Engineer: The target is the HTH-type transcriptional regulator BetI from Bacillaceae: MPKKVDHSKRREQIAKSTWEIISQKGIEHATTRKIAEETGISQSTLRYYFPTRKELLKFAMELLKENVGVRIKKIMEKDLPVLEKLVQLLMEITPYNDISRKEMEVWFAFITHGRKEDGFDLNYDDVLKVIELVLTTLEENDLLKKNISRDIELEKLYSLLDGLAIHALFNPERYTPSYIRSIIENHLMSMVVID

The starting binder is this nanobody, numbered sequentially like the target: DVQLVESGGGLVQPGGSLRLSCAASGFTFSDYGMGWFRQAPGKEREFIGAISSYRGITYYAVSEKGRFTISRDNSKNTLYLQMNSLRPEDTAVYYCAARGRGFWSSKPERYDYWGQGTLVTVSS

Structure prediction before any mutation:
């Protein structure tokens, strides 16, 4: 009996190949031909799943966001102190390990590409959703300092995470997982009321 | 004299759709985070979702999973809730709420102003 093709898994394999090419060589090298070759499928099979390169890149980007979201959900489900969860959650949107580093490289490539292309959204709302979730969680647990300017603290944290990403991508030997964690934890503690 | 007035409730069949509106007055609408809550008979108010004042970012309760869409129109001082694929268990009074200063919250006690509610009934 021939095995059924799991189209969902095939799309994920194609997206993974796309991310590998982007992270190693850049988005301009992620042609449908090179992606099919990397995946080990024919170009006609690739066109069955994604008729255009634009559709393929859009799917690959959305799946990357979804994968990060799954890890964030798992962190929030852990039986851990609230502050520890929030530190781990912010770590997940930094290039602190091999997986997140590749994701960050792909993310920056998509942001730059999307700014220049119609139909690609330069929307960073997903990162802002994580940041607002962190700040709201602190507040709901009565941990957030009084008189916080919400918009300013959001922008400070977003700027900090972007700065960490740049430094860690260019200098991973200095910006180890523990060093990145220390910076994030120190920043969070500056917003927190400890009694 | 802050006022939030919900409208658009009514009777709808299962699988149907409704769009609720919340007209706001008496405060600078664009500075406030806005939330939707509902209360079924004999139950506590349940968080549906919220939309922040900063860039209009939306948040939804996990239970609503893609059926509901929150939006706001700051030029009309109006908050919206689009509800699709309605079920009998969605029958409730729906409330909008406004929160100045701080972030959106899933907790009703964190909201400063409340509307009077609009009834949504889902039944055949």

Analyst: Every structure and binding outcome here is a model's prediction, not a measurement.

Engineer: Does R99K/F103T weaken or strengthen the binder's grip?

Analyst: It is predicted to strengthen it. In CDR3, lysine keeps arginine's salt bridge to target E139. Threonine gives up phenylalanine's packing on target L135, T136 and L144, stays against R150 and adds a hydrogen bond to E139. A small polar group may suit this charged patch, though neither mutation can be credited alone. This mutant becomes the template, the best design so far.

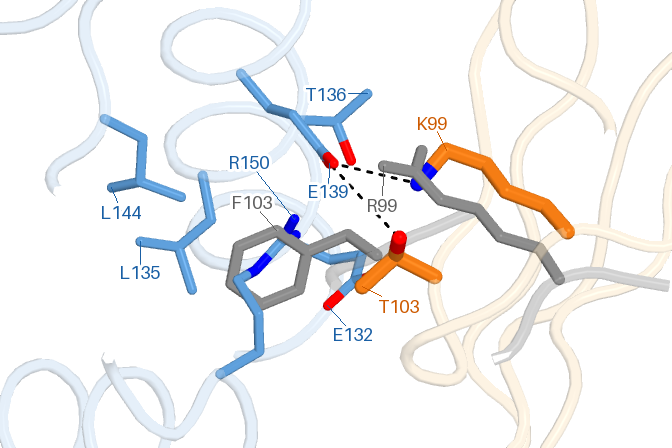
R99K/F103T near target T136, E139 and R150, with old side chains gray, new ones orange and target residues blue. Each close-up shows one of several predicted models, with close polar atoms joined by dashes; the description keeps to bonds found in a majority of the models.

Engineer: Relative to that template, is Y59F tighter or looser?

Analyst: Neither; predicted affinity is about the same, so the template stays. This CDR2 ring shifts from target L133 to K129 and E132, and its hydroxyl appears dispensable.

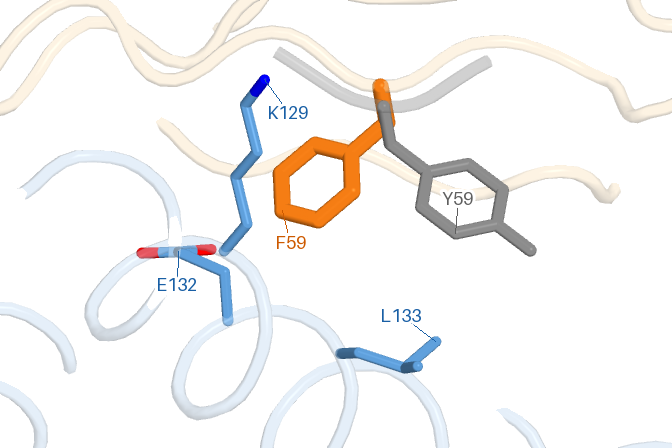
Y59F beside target K129, E132 and L133.

Engineer: Would Y54N/S106N tighten or loosen the grip?

Analyst: Loosen it greatly, in the prediction. The template's Y54 lies against target D151, L154 and E155 and hydrogen-bonds to E155, while its S106 hydrogen-bonds to target E140. The mutant cannot be placed reliably, so its contacts are unknown and the blame cannot be divided.

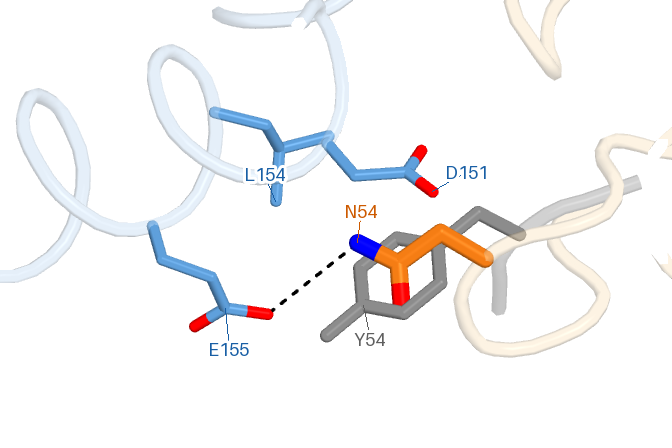
Y54N with target D151, L154 and E155.

Engineer: Would R110N bind less well than the template?

Analyst: Yes, weaker binding is expected. This CDR3 arginine forms a salt bridge with target D142 and hydrogen-bonds to the backbone of E139 and E140. Asparagine only grazes E140, probably being too short, as well as uncharged. A new bond from binder R101 to the backbone of target K146 does not compensate.

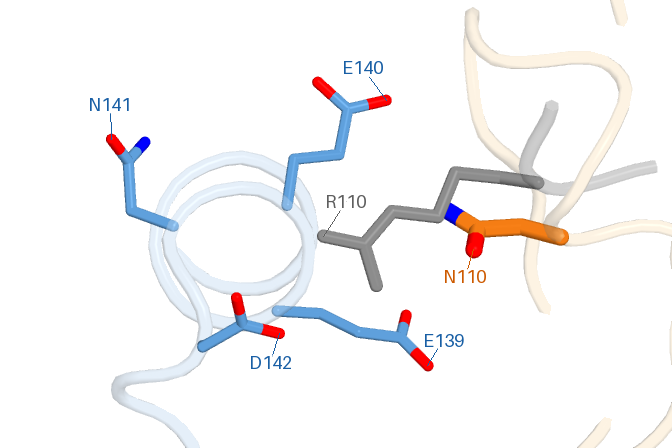
R110N beside target E139, E140 and D142.

Engineer: Is K99R/R110K worth making?

Analyst: Probably not; binding is predicted to fall. The restored R99 still pairs with target E139 but sits near the like charge of target R150. Binder K110 loses the backbone bonds and hardly reaches target D142. Either mutation could be responsible, but keeping the charges is apparently not enough.

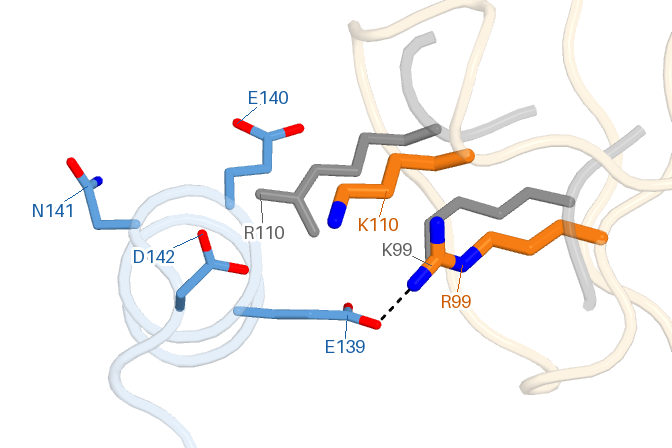
K99R/R110K near target E139, E140 and D142.

Engineer: Does W104Q weaken or strengthen the hold?

Analyst: It weakens the modelled hold. This CDR3 tryptophan rests on target E132 and T136. Glutamine stays against E132 and hydrogen-bonds to it, but leaves T136. The broad ring's coverage of the helix seems worth more than that bond.

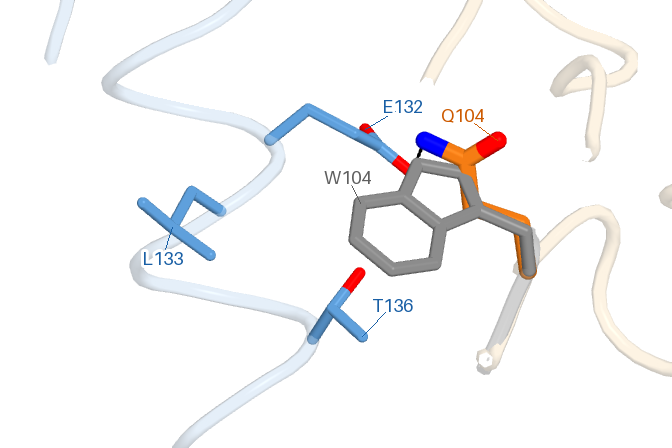
W104Q with target E132, L133 and T136.

Engineer: Is Y54N/W104N a tighter or looser binder than the template?

Analyst: Looser, by prediction. Binder N54 keeps a hydrogen bond to target E155 but loses the packing on L154 and E155. Binder N104 makes hydrogen bonds with target E132 and T136, yet no longer packs against T136. Small polar groups seem poor substitutes for the rings, though their separate costs are unclear.

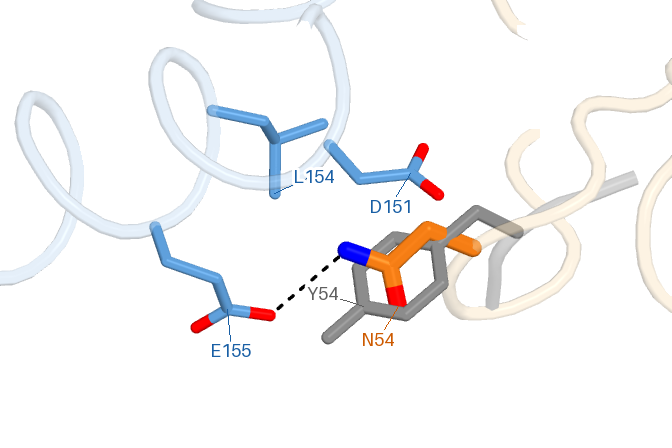
Y54N beside target D151, L154 and E155.

Engineer: Would S106R tighten or loosen the grip?

Analyst: Tighten it, with a large predicted gain. Serine at this CDR3 position hydrogen-bonds to target E140 through both side chain and backbone. Arginine keeps the backbone bond, lies along E140, forms a salt bridge with it and hydrogen-bonds to target T137. Its length and positive, hydrogen-donating tip probably suit this acidic end of the helix. S106R joins R99K/F103T in the template.

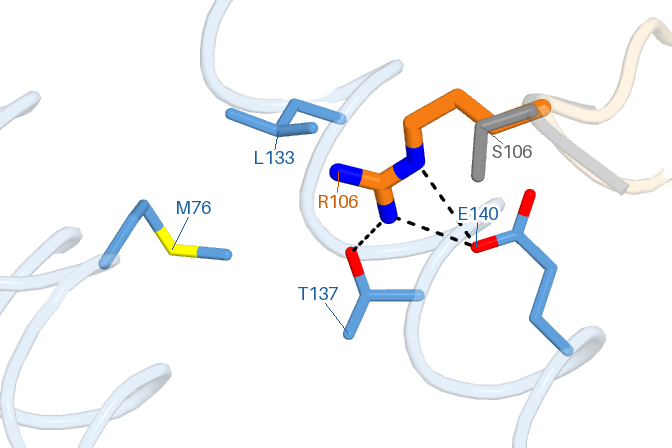
S106R near target T137 and E140.

Engineer: Would R55L bind less well than this new template?

Analyst: Yes, far less well in the model. In CDR2, R55 touches target L128 and forms a salt bridge with E155. Leucine preserves only the L128 contact, and binder Y54 also slips off target L154. The missing charge pair is the likeliest cause.

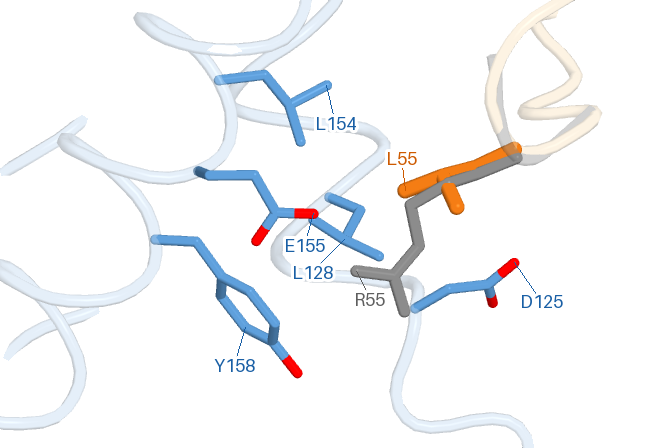
R55L with target L128, L154 and E155.

Engineer: What about T58A/S105E, is it worthwhile?

Analyst: Probably not; predicted binding drops sharply, and no dependable pose emerges. In the template, T58 only brushes target K129, whereas S105 sits against target E140 and hydrogen-bonds to it. A glutamate there could repel E140, although the pair does not isolate that effect.

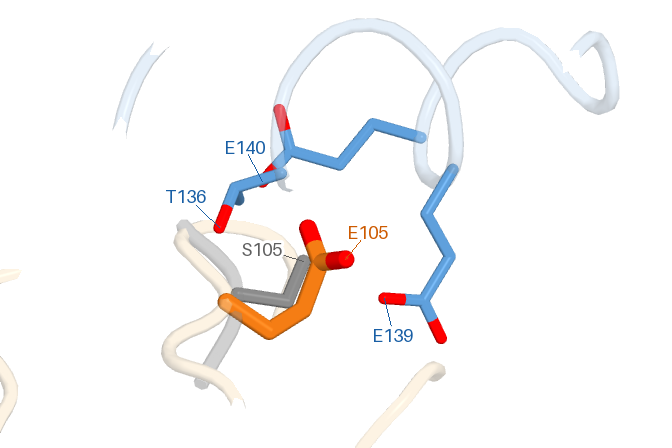
S105E laid onto the template's pose, near target T136, E139 and E140.

Engineer: Does T58E/R106K weaken or strengthen binding?

Analyst: It weakens predicted binding greatly. Binder position 58 still just skims target K129. Lysine at 106 retains the backbone bond to target E140 but loses the salt bridge, the packing and the bond to T137, while binder Y59 leaves target L133. Arginine's forked tip may matter beyond its charge, but the added acid at 58 could also hurt.

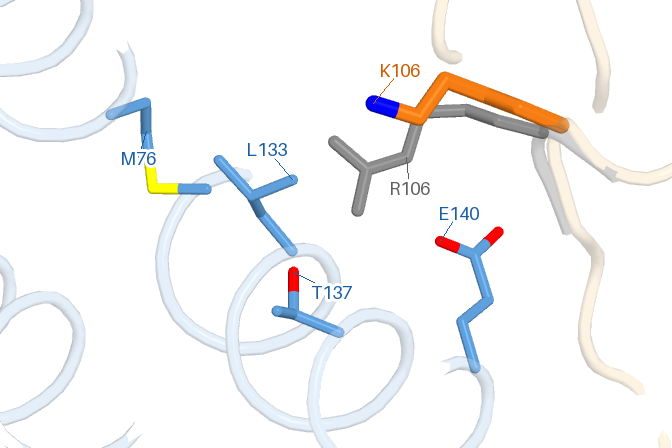
R106K beside target L133, T137 and E140.

Engineer: Compared with the template, is W104E tighter or looser?

Analyst: Much looser, as computed. In this template the tryptophan covers target E132 and T136 and also hydrogen-bonds to E132. The mutant has no trustworthy placement, but removing the ring and setting an acid beside E132 is a plausible reason.

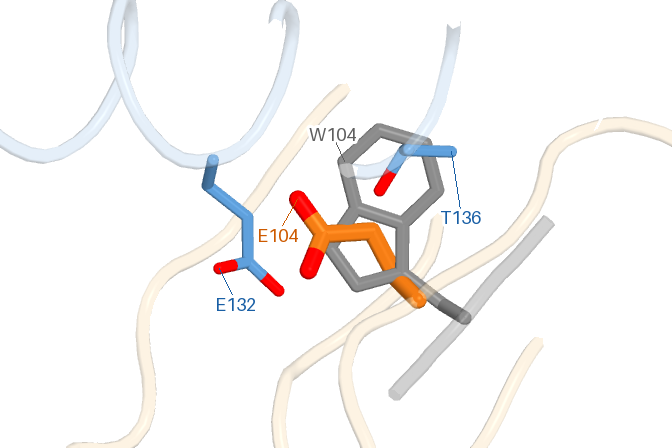
W104E laid onto the template's pose, with target E132 and T136.

Engineer: Would W104Q/K107Y tighten or loosen the hold?

Analyst: Loosen it severely, the model predicts, leaving the pose uncertain. Besides the tryptophan, this replaces binder K107, which leans on target E140 and hydrogen-bonds to its backbone. W104Q alone is unfavorable in the earlier template, so K107Y's share is unknown.

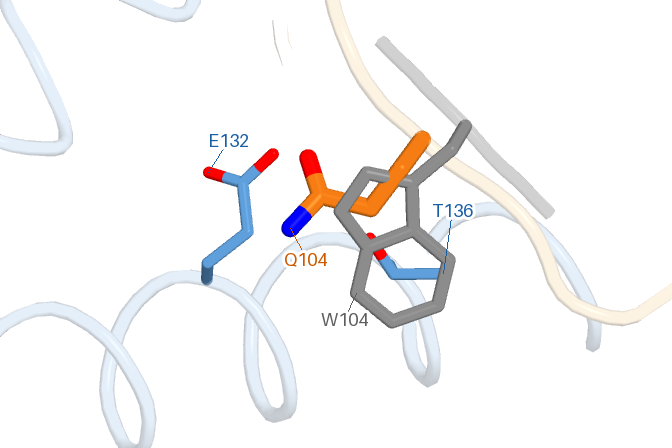
W104Q laid onto the template's pose, beside target E132 and T136.

Engineer: Would R106D bind less well than the template?

Analyst: Yes, a large loss is predicted, with no reliable bound arrangement. Aspartate lacks arginine's reach toward target T137 and would face E140 with a like charge, presumably turning attraction into repulsion.

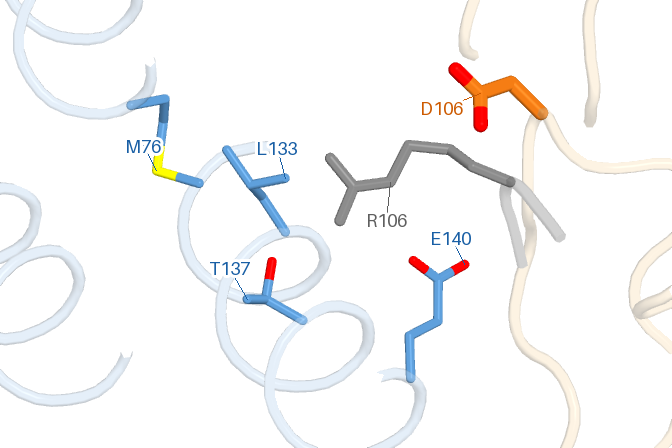
R106D near target T137 and E140.

Engineer: Is I57Y worth making?

Analyst: Probably not; binding is expected to fall steeply. In CDR2, tyrosine touches target L128, K129 and E132, just as isoleucine does. Binder W104 loses its packing on E132, but gains a backbone hydrogen bond to target T136, and binder S52 gains a bond to E132. These contacts do not explain so large a loss.

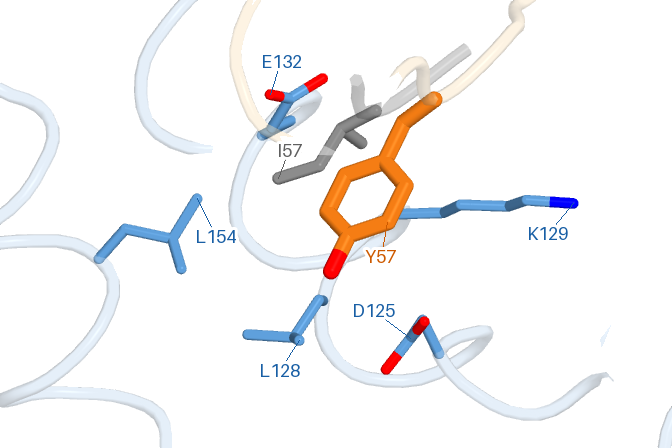
I57Y with target L128, K129 and E132.

Engineer: Does Y54F/R110H weaken or strengthen the grip?

Analyst: It weakens the predicted grip. Phenylalanine keeps the packing on target D151, L154 and E155 but cannot hydrogen-bond to E155. Histidine touches target E140 without arginine's backbone bonds or its salt bridge to D142. That resembles R110N, so the missing hydroxyl's cost remains unresolved.

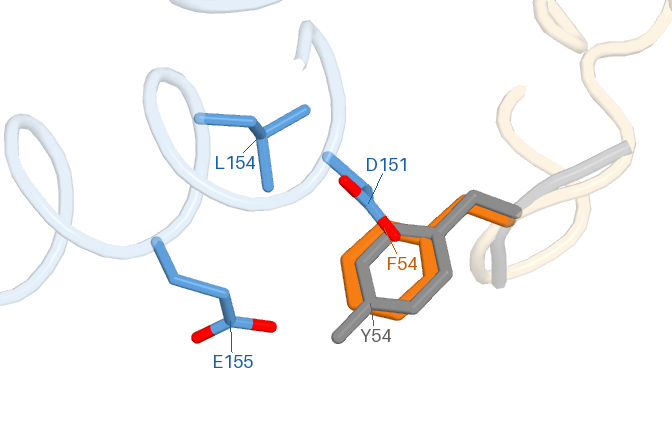
Y54F beside target D151, L154 and E155.

Engineer: Which design is best overall?

Analyst: R99K/F103T/S106R, which has a confidently modelled interface and is predicted to bind far better than the start: DVQLVESGGGLVQPGGSLRLSCAASGFTFSDYGMGWFRQAPGKEREFIGAISSYRGITYYAVSEKGRFTISRDNSKNTLYLQMNSLRPEDTAVYYCAAKGRGTWSRKPERYDYWGQGTLVTVSS

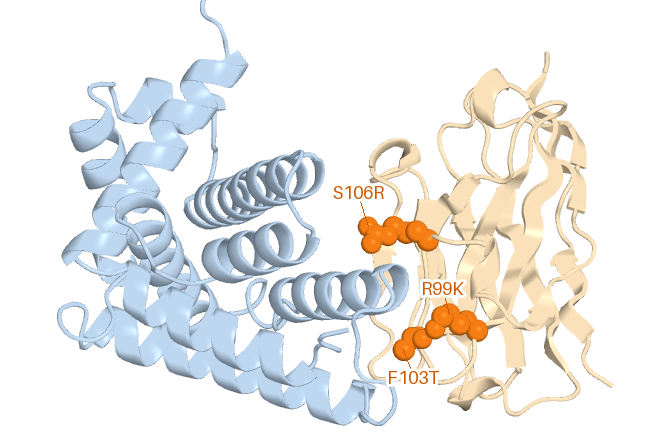
The final complex, with the target pale blue, the binder pale orange and the side chains of R99K/F103T/S106R as orange spheres.

Engineer: What does this target want from a binder?

Analyst: The predictions favor positive charges and hydrogen-bond donors around target E139, E140 and D142. In CDR3, that means arginine at 106 and 110, supported by S105 and K107, with K99 and T103 favored as a pair. Tryptophan at 104 supplies a broad ring over target E132 and T136. In CDR2, they favor keeping Y54 against target D151, L154 and E155, R55 paired with E155, and isoleucine at 57 against target L128 and K129. Binder position 59 accepts tyrosine or phenylalanine.

They argue against acids at binder 104 and 106, and possibly 105, against trading the rings at 54 and 104 for smaller polar groups, and against leucine at 55 or tyrosine at 57. Lysine also looks a poor replacement for arginine at 106 or 110, though that evidence, like the evidence at 54, comes only from paired mutations.